Researcher: The target is a putative pyridoxamine 5'-phosphate oxidase domain protein from a Chloroflexota bacterium: MPTLEQLEEQTKVAEELWMTTRRPDGGSASYPLWFVLDGQRLYILAAESSSEVSDVKQDSRVDVAIGAVDSPDRLAMIADVMEEESWVPMMIDLLQKKYAGAHAERMDRTSQAAQSGHVIIKLKPAE

The starting nanobody, numbered sequentially along its chain, is: QVQLVESGGGSVQAGGSLRLSCAASGSVDNIRPMGWFRQAPGKEREGVAALFTREGYIYYADSVKGRFTVSLDNAKNTVYLQMNSLKPEDTALYYCAALADDDEDDDQGDDKTYWGQGTQVTVSA

A model of the two together, with the target as the first chain:
Amino acid sequence: MPTLEQLEEQTKVAEELWMTTRRPDGGSASYPLWFVLDGQRLYILAAESSSEVSDVKQDSRVDVAIGAVDSPDRLAMIADVMEEESWVPMMIDLLQKKYAGAHAERMDRTSQAAQSGHVIIKLKPAE
Amino acid sequence: QVQLVESGGGSVQAGGSLRLSCAASGSVDNIRPMGWFRQAPGKEREGVAALFTREGYIYYADSVKGRFTVSLDNAKNTVYLQMNSLKPEDTALYYCAALADDDEDDDQGDDKTYWGQGTQVTVSA
């Protein structure tokens, strides 16, 4: 299983984070998301009405992988939706700079939704 | 818990300079990011400058780019805002802020913004 240090090394390339949630019906769902790592925390900008936000509110236990959803390098994490919005414009600017060029056509969900209707999902290592 | 103590505010004439300081204490190992906000009379609080130290990203509001510089002294857990070429529209209450984990209870779900008490900057024409 990867460490947070291995994730930190990978965050310097503009790859998507694959977050796999647990569904109430016993299944799972996987979402490709843009992220910033700072300290032992991952910060993900997501639409408030999105399925990933709904899933996390029901069950905070997630697995993450960088680059590919089926990567053997997975980390168990706890996901929480943050109420704090003060840093959102700065996080959007950071994410746009981090992912510029590589995923510009796909990242529009973050840009288009920059000002309203968004939350931050914070991930921390399980345990 | 994080405690933030600001200093360095005051009154200056337009074109002048001020340097704000903000010392962080408490659970400082989990601070991410750290920076400065301001609120002028009758306006919403806005971000001025911030440091995202692990990613190496520095944010500046467009209105202050080229005039303000944010920096960090890691050894002292102190962030600075050097404000040059001050204008009357820079008049505001300036707040130091840090986003950090609120670990007062076992609910590790919430990051929280910690705010200083604010320091007044007044720039006369």
């Amino acid at each position: 299983m990867p460490t947070l240090e291995q994730l930190e090394e990978q965050t310097k390339v503009a790859e998507e984070l694959w977050m796999t949630t647990r569904r109430p019906d016993g299944g799972s769902a996987s979402y490709p998301l843009w992220f910033v790592l700072d300290g032992q925390r991952l910060y993900i900008l997501a639409a408030e009405s999105s399925s990933e936000v709904s899933d996390v509110k029901q069950d905070s236990r997630v697995d993450v992988a960088i680059g590919a959803v089926d990567s053997p390098d997975r980390l168990a994490m706890i996901a929480d939706v943050m109420e704090e919005e003060s840093w959102v414009p700065m996080m959007i600017d950071l994410l746009q700079k981090k992912y510029a060029g590589a995923h510009a056509e796909r990242m529009d969900r973050t840009s288009q939704a920059a000002q309203s209707g968004h939350v931050i999902i914070k991930l921390k290592p399980a345990e | 818990q994080v405690q933030l103590v600001e200093s360095g505010g005051g009154s200056v004439q337009a074109g002048g300079s001020l340097r704000l300081s903000c010392a962080a204490s408490g659970s400082v190992d989990n601070i991410r990011p750290m920076g400065w906000f301001r609120q002028a009379p009758g306006k919403e609080r806005e971000g001025v400058a911030a440091l995202f130290t692990r990613e190496g990203y520095i944010y500046y509001a467009d209105s202050v780019k080229g005039r303000f510089t944010v920096s960090l002294d890691n050894a002292k857990n102190t962030v600075y805002l050097q404000m040059n070429s001050l204008k009357p529209e820079d008049t505001a209450l300036y707040y130091c802020a840090a986003l950090a984990d609120d670990d007062e209870d076992d609910d590790q779900g919430d990051d929280k913004t910690y705010w200083g008490q604010g320091t007044q900057v007044t720039v006369s024409a």

How does it sit?

Modeller: All structures and outcomes here are computed predictions, untested by experiment. The nanobody covers a target helix bearing W87, M90, M91 and L94, along with the neighboring strands. Binder P33, F37, A97 and L99 gather around target W87, while CDR2 lies against M90 and L94. In CDR3, D101 and D111 form salt bridges to target K122, and D101 also pairs with R41.

Researcher: What does a round with R32Y and G109H do?

Modeller: Binder R32, in CDR1, lies against target D38 and G39, near the like-charged R41. G109, in CDR3, grazes target K122 and K124. The pair scores about level with the start, which we keep. Y32 makes a backbone hydrogen bond to target Y43, but binder D111 loses its bond to that residue, so gains and losses may cancel.

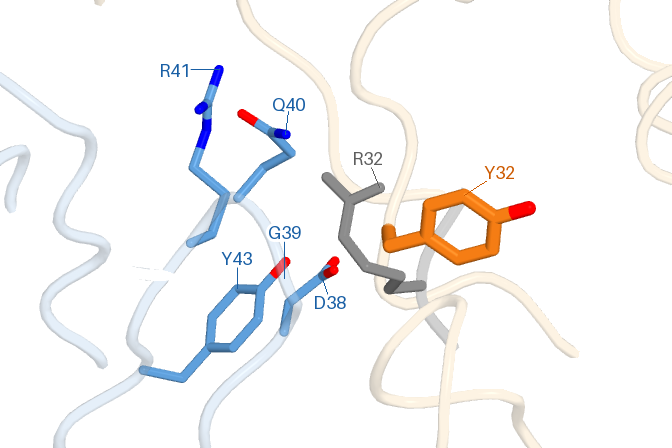
R32Y near target D38, G39, R41 and Y43, with the old side chain gray, the new one orange and target residues blue. Each close-up shows one of several predicted models, with close polar atoms joined by dashes; the text follows the consensus of the predictions, so the two can differ.

Researcher: And P33M with D107N?

Modeller: Binder P33, in CDR1, rests on target W87, and D107, in CDR3, has no stable partner. These replacements are predicted to improve binding and are carried forward. M33 reaches target M91 as well as W87, while N107 only brushes K124 and E127. A longer nonpolar side chain plausibly fills this surface better, though the two effects aren't separated.

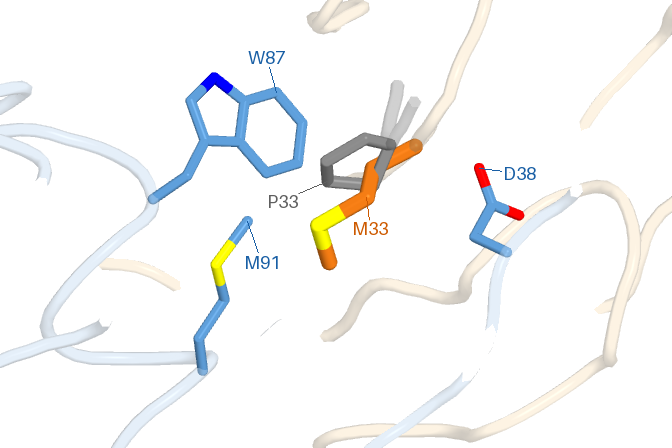
P33M with target D38, W87 and M91.

Researcher: What about R32T and A97R?

Modeller: Binder R32 now has a salt bridge and a hydrogen bond to target D38, and A97, in CDR3, touches W87. The calculation disfavors the pair, so it is dropped. T32 hardly reaches D38, while R97 still meets W87. Crowding by the arginine may matter, or the lost D38 contacts, although tyrosine was tolerated at 32 earlier.

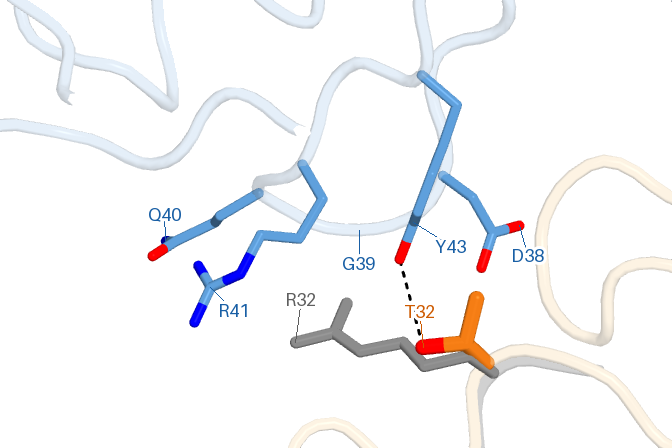
R32T with target D38, G39, R41 and Y43.

Researcher: How does E55Q fare alone?

Modeller: Binder E55, in CDR2, sits near target E8, another negative charge. The replacement makes no appreciable difference to the prediction and isn't kept. Q55 removes the like-charge pairing and hydrogen bonds to the backbone of target L37, which suggests that any repulsion costs little.

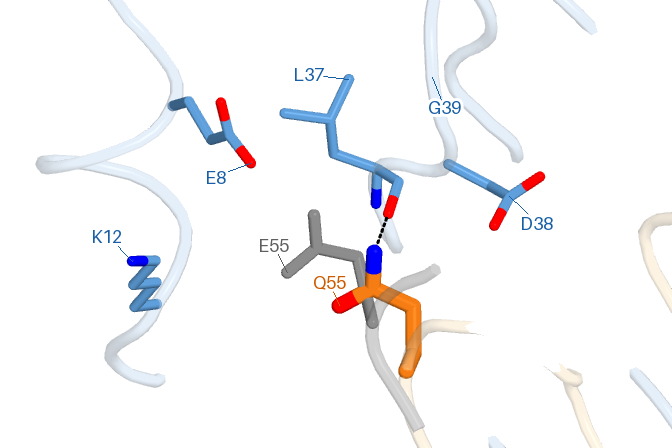
E55Q with target E8, L37, D38 and G39.

Researcher: Suppose we combine F52M and L99H.

Modeller: Binder F52, in CDR2, contacts target V36, D38, Y43, M91 and L94, and L99, in CDR3, lies on W87. This combination scores above the best design so far and takes its place. The pose shifts: M52 trades target V36 for M90, H99 adds M82 and a hydrogen bond to K122, and binder M33 now spans target Y43, M82, W87 and M90. Flexible methionine may settle more easily than a rigid ring, and histidine suits a border between nonpolar and charged residues, but neither can be credited alone.

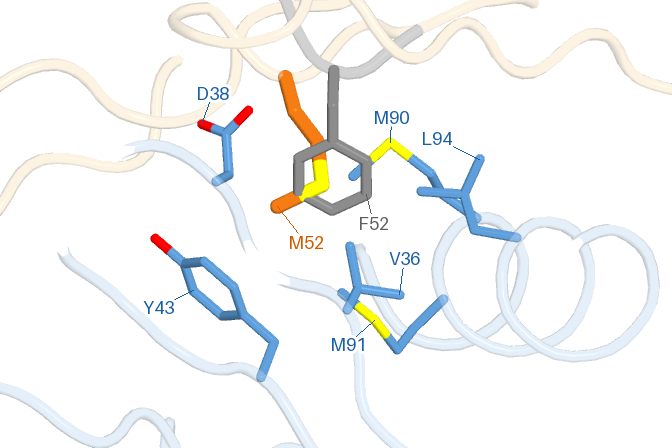
F52M with target V36, D38, Y43, M90, M91 and L94.

Researcher: What happens with I58W and Y59Q?

Modeller: Both are in CDR2. I58 skims target D93, L94 and K97, while Y59 lies against P89, M90 and D93. The pair is expected to hurt badly and is discarded. W58 finds no lasting contact, Q59 meets target L94 instead, and binder M33 and M52 both lose target M90. Removing the aromatic cover from the helix is a likely cause, though the bulky tryptophan may contribute.

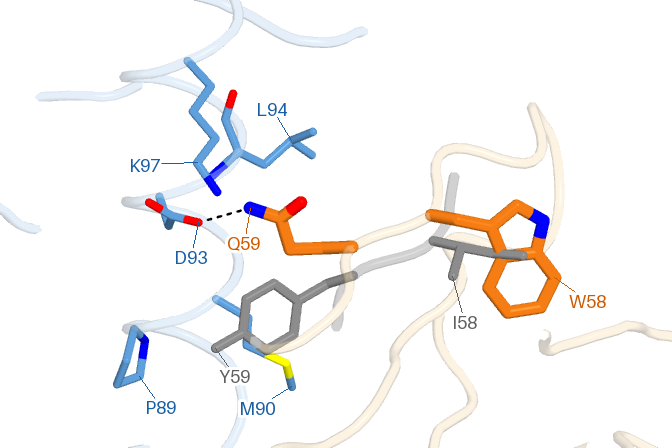
Y59Q and I58W with target P89, M90, D93, L94 and K97.

Researcher: And R54G with H99Y?

Modeller: Binder R54, in CDR2, touches target D38 and G39. H99 sits on M82 and W87 and hydrogen bonds to K122. Predicted binding is essentially unchanged, so neither is adopted. G54 makes a backbone hydrogen bond to target D38, and Y99 rests against M82, W87 and K122. Apparently either ring can serve at 99, and the arginine at 54 is dispensable.

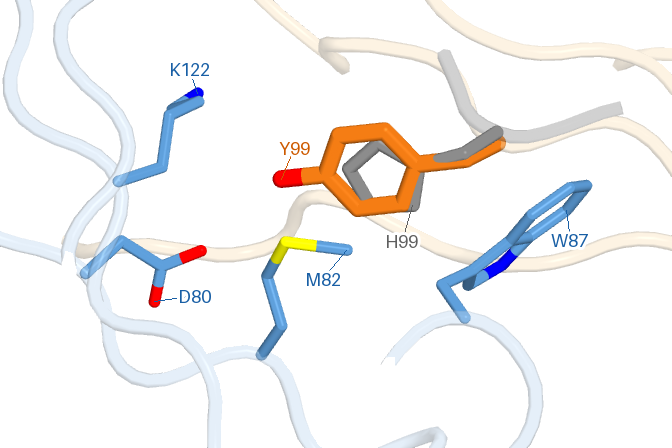
H99Y with target D80, M82, W87 and K122.

Researcher: What do G35W and D101G do?

Modeller: Binder G35, in CDR1, has only a glancing contact with target W87, while D101 forms salt bridges to R41 and K122. The result scores far below the best design so far and is set aside. W35 meets target S86, W87 and M90, but the pose shifts and binder F37 and A97 lose W87. G101 has no consistent partner. The large ring probably displaces its neighbors, and the lost charge pairing could be just as costly.

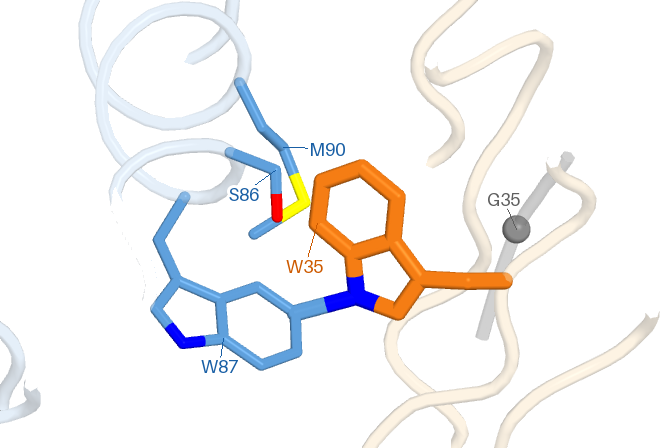
G35W with target S86, W87 and M90.

Researcher: How about E55S and K112T?

Modeller: Binder E55, still near target E8, now lies against D38 and bonds to it through the backbone. K112, in CDR3, holds no steady contact. The calculation has no real preference, and the design stays as it is. S55 hydrogen bonds to target D38, and T112 remains unengaged. Again, removing the charge at 55 seems to gain little.

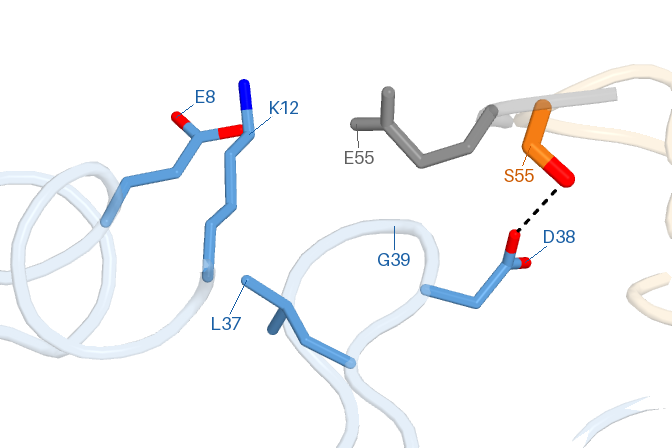
E55S with target E8, L37, D38 and G39.

Researcher: What if E55W comes with L51Y?

Modeller: Binder E55 has that same place beside target D38, and L51, also in CDR2, just brushes M90. These replacements are predicted to impair binding severely and are dropped. W55 spreads across target V36, D38, Y43, M91 and L94, but the pose moves and binder M33 loses Y43 and M82. Y51 makes no stable contact. The added bulk may gain contacts at the expense of a better fit, though either ring could be responsible.

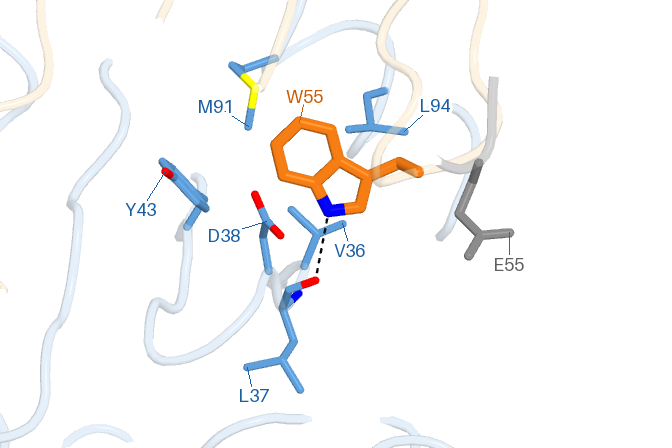
E55W with target V36, L37, D38, Y43, M91 and L94, with the old binder overlaid on the new pose.

Researcher: What about M33T with G56Y?

Modeller: Binder M33 spans target Y43, M82, W87 and M90, while G56, in CDR2, grazes D38. The pair is strongly disfavored and isn't kept. T33 retains only W87 and M90, Y56 finds no partner, and binder M52 loses target M90 and L94. A small polar residue may suit this patch poorly, or the loop may need glycine's flexibility.

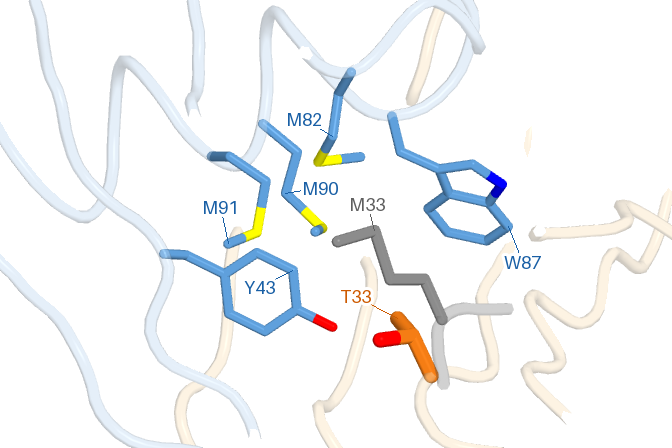
M33T with target Y43, M82, W87, M90 and M91.

Researcher: And M33I by itself?

Modeller: The same methionine, reaching from target Y43 and M82 to the helix, is replaced. The design scores about the same, and M33 stays. Like threonine, I33 keeps only target W87 and M90. Shorter reach alone therefore seems not to explain the previous round, which points to threonine's polarity or to G56Y.

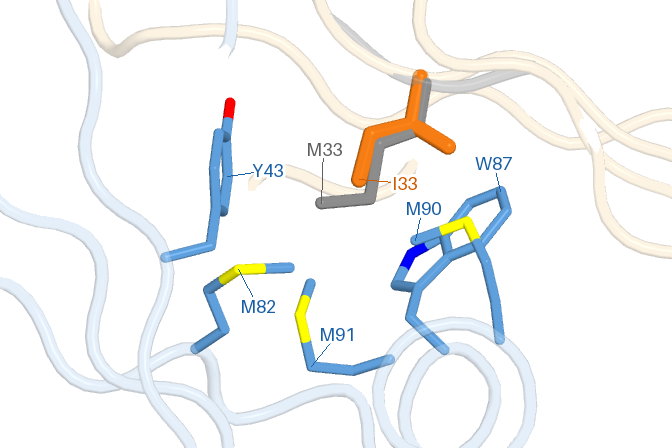
M33I with target Y43, M82, W87, M90 and M91.

Researcher: What does A50R do?

Modeller: Binder A50, in CDR2, touches target W87. The calculation favors this replacement, and it joins the best design so far. R50 lies along target W87, P89 and M90 and hydrogen bonds to the backbone of S86. Its long aliphatic stem probably covers nonpolar surface beyond alanine's reach while its tip finds a polar partner.

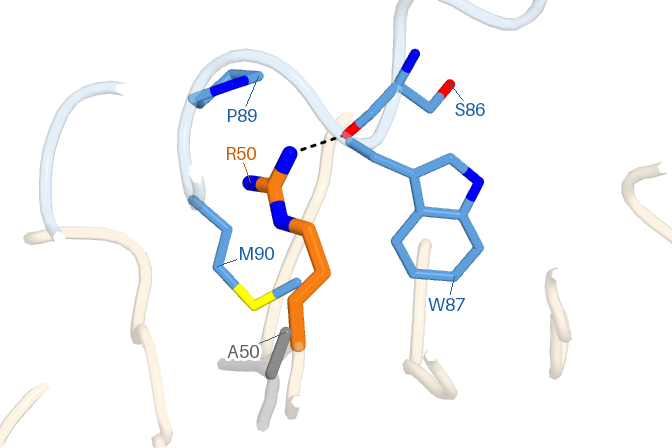
A50R with target S86, W87, P89 and M90.

Researcher: How do D106S and D111S fare?

Modeller: Both are in CDR3. D106 has no regular partner, while D111 forms salt bridges to target K122 and K124 but sits near the negative D80. The pair is expected to help and is carried forward. S106 makes a backbone hydrogen bond to target K124, and S111 bonds to D80 through backbone and side chain. Trading repulsion for hydrogen bonds may outweigh the lost salt bridges, though each serine's share is unknown.

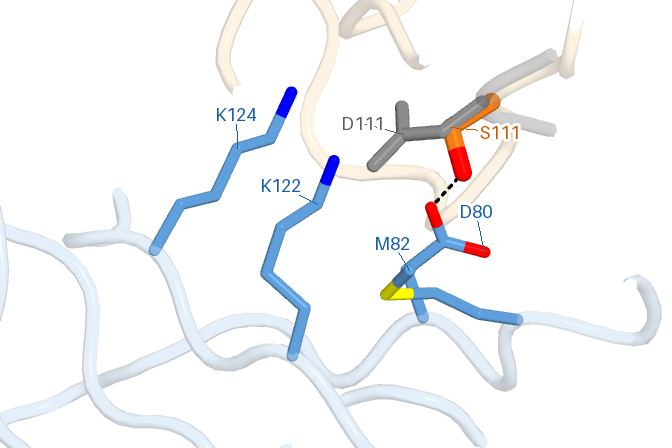
D111S with target D80, M82, K122 and K124.

Researcher: And M52I with H99K?

Modeller: Binder M52 contacts target D38, Y43, M90 and L94, and H99 still links M82, W87 and K122. This round scores far below the best design so far and is discarded. No reliable pose emerges, so contacts can't explain it. Lysine might be repelled by target K122, or branched isoleucine might fit poorly.

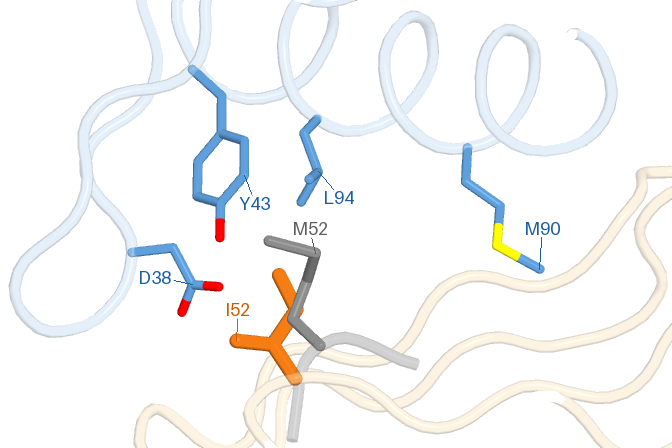
M52I with target D38, Y43, M90 and L94.

Researcher: What about S106L and N107S?

Modeller: Binder S106 has its backbone bond to target K124, and N107 rests on I78. The pair is expected neither to help nor to hurt, and isn't adopted. L106 only skims target K124, and S107 brushes S60 and I78, so these peripheral contacts seem to matter little.

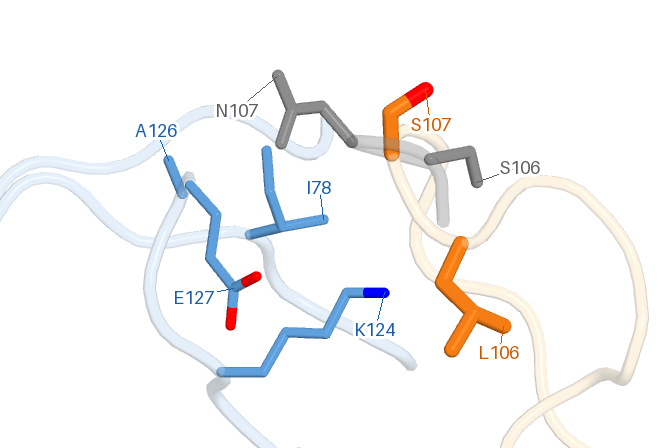
N107S and S106L with target I78, K124, A126 and E127.

Researcher: Which design comes out best overall?

Modeller: The one carrying P33M, A50R, F52M, L99H, D106S, D107N and D111S. It scores far above the start, with a confidently predicted interface: QVQLVESGGGSVQAGGSLRLSCAASGSVDNIRMMGWFRQAPGKEREGVARLMTREGYIYYADSVKGRFTVSLDNAKNTVYLQMNSLKPEDTALYYCAAHADDDEDSNQGDSKTYWGQGTQVTVSA

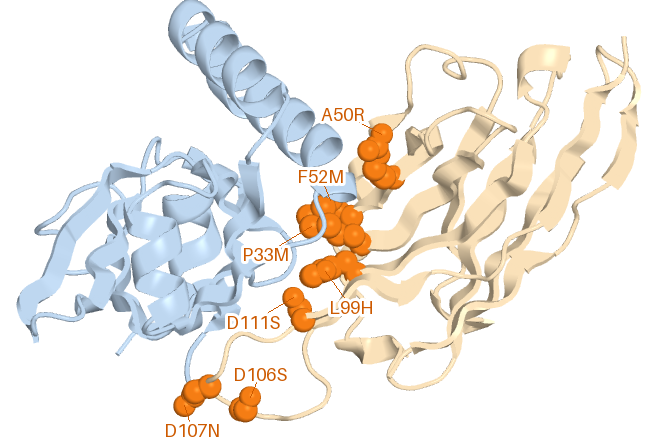
The whole final complex, with the target pale blue, the binder pale orange and side chains that differ from the start as orange spheres.

Researcher: So what does this target want from a binder?

Modeller: The predictions favor close, mostly nonpolar cover of target W87, M90 and L94, extending to Y43 and M82. That means methionine or isoleucine at binder 33, methionine at 52, histidine or tyrosine at 99, and an arginine at 50 that reaches the helix backbone, with F37, Y57 and Y59 retained. At the charged edge, they favor keeping binder D101 opposite target R41 and K122, and a neutral hydrogen-bonding residue at 111 beside target D80. Binder 54, 106 and 107 look tolerant, and 55 accepts glutamine or serine.

The calculation disfavors designs with large rings added at binder 35, 51, 55, 56 or 58, arginine at 97, threonine at 32 or 33, or isoleucine at 52 with lysine at 99. Each came in a pair, so these are cautions about combinations. Extra contacts from a bulky residue tend not to pay when the packing around target W87, M82 and M90 is disturbed.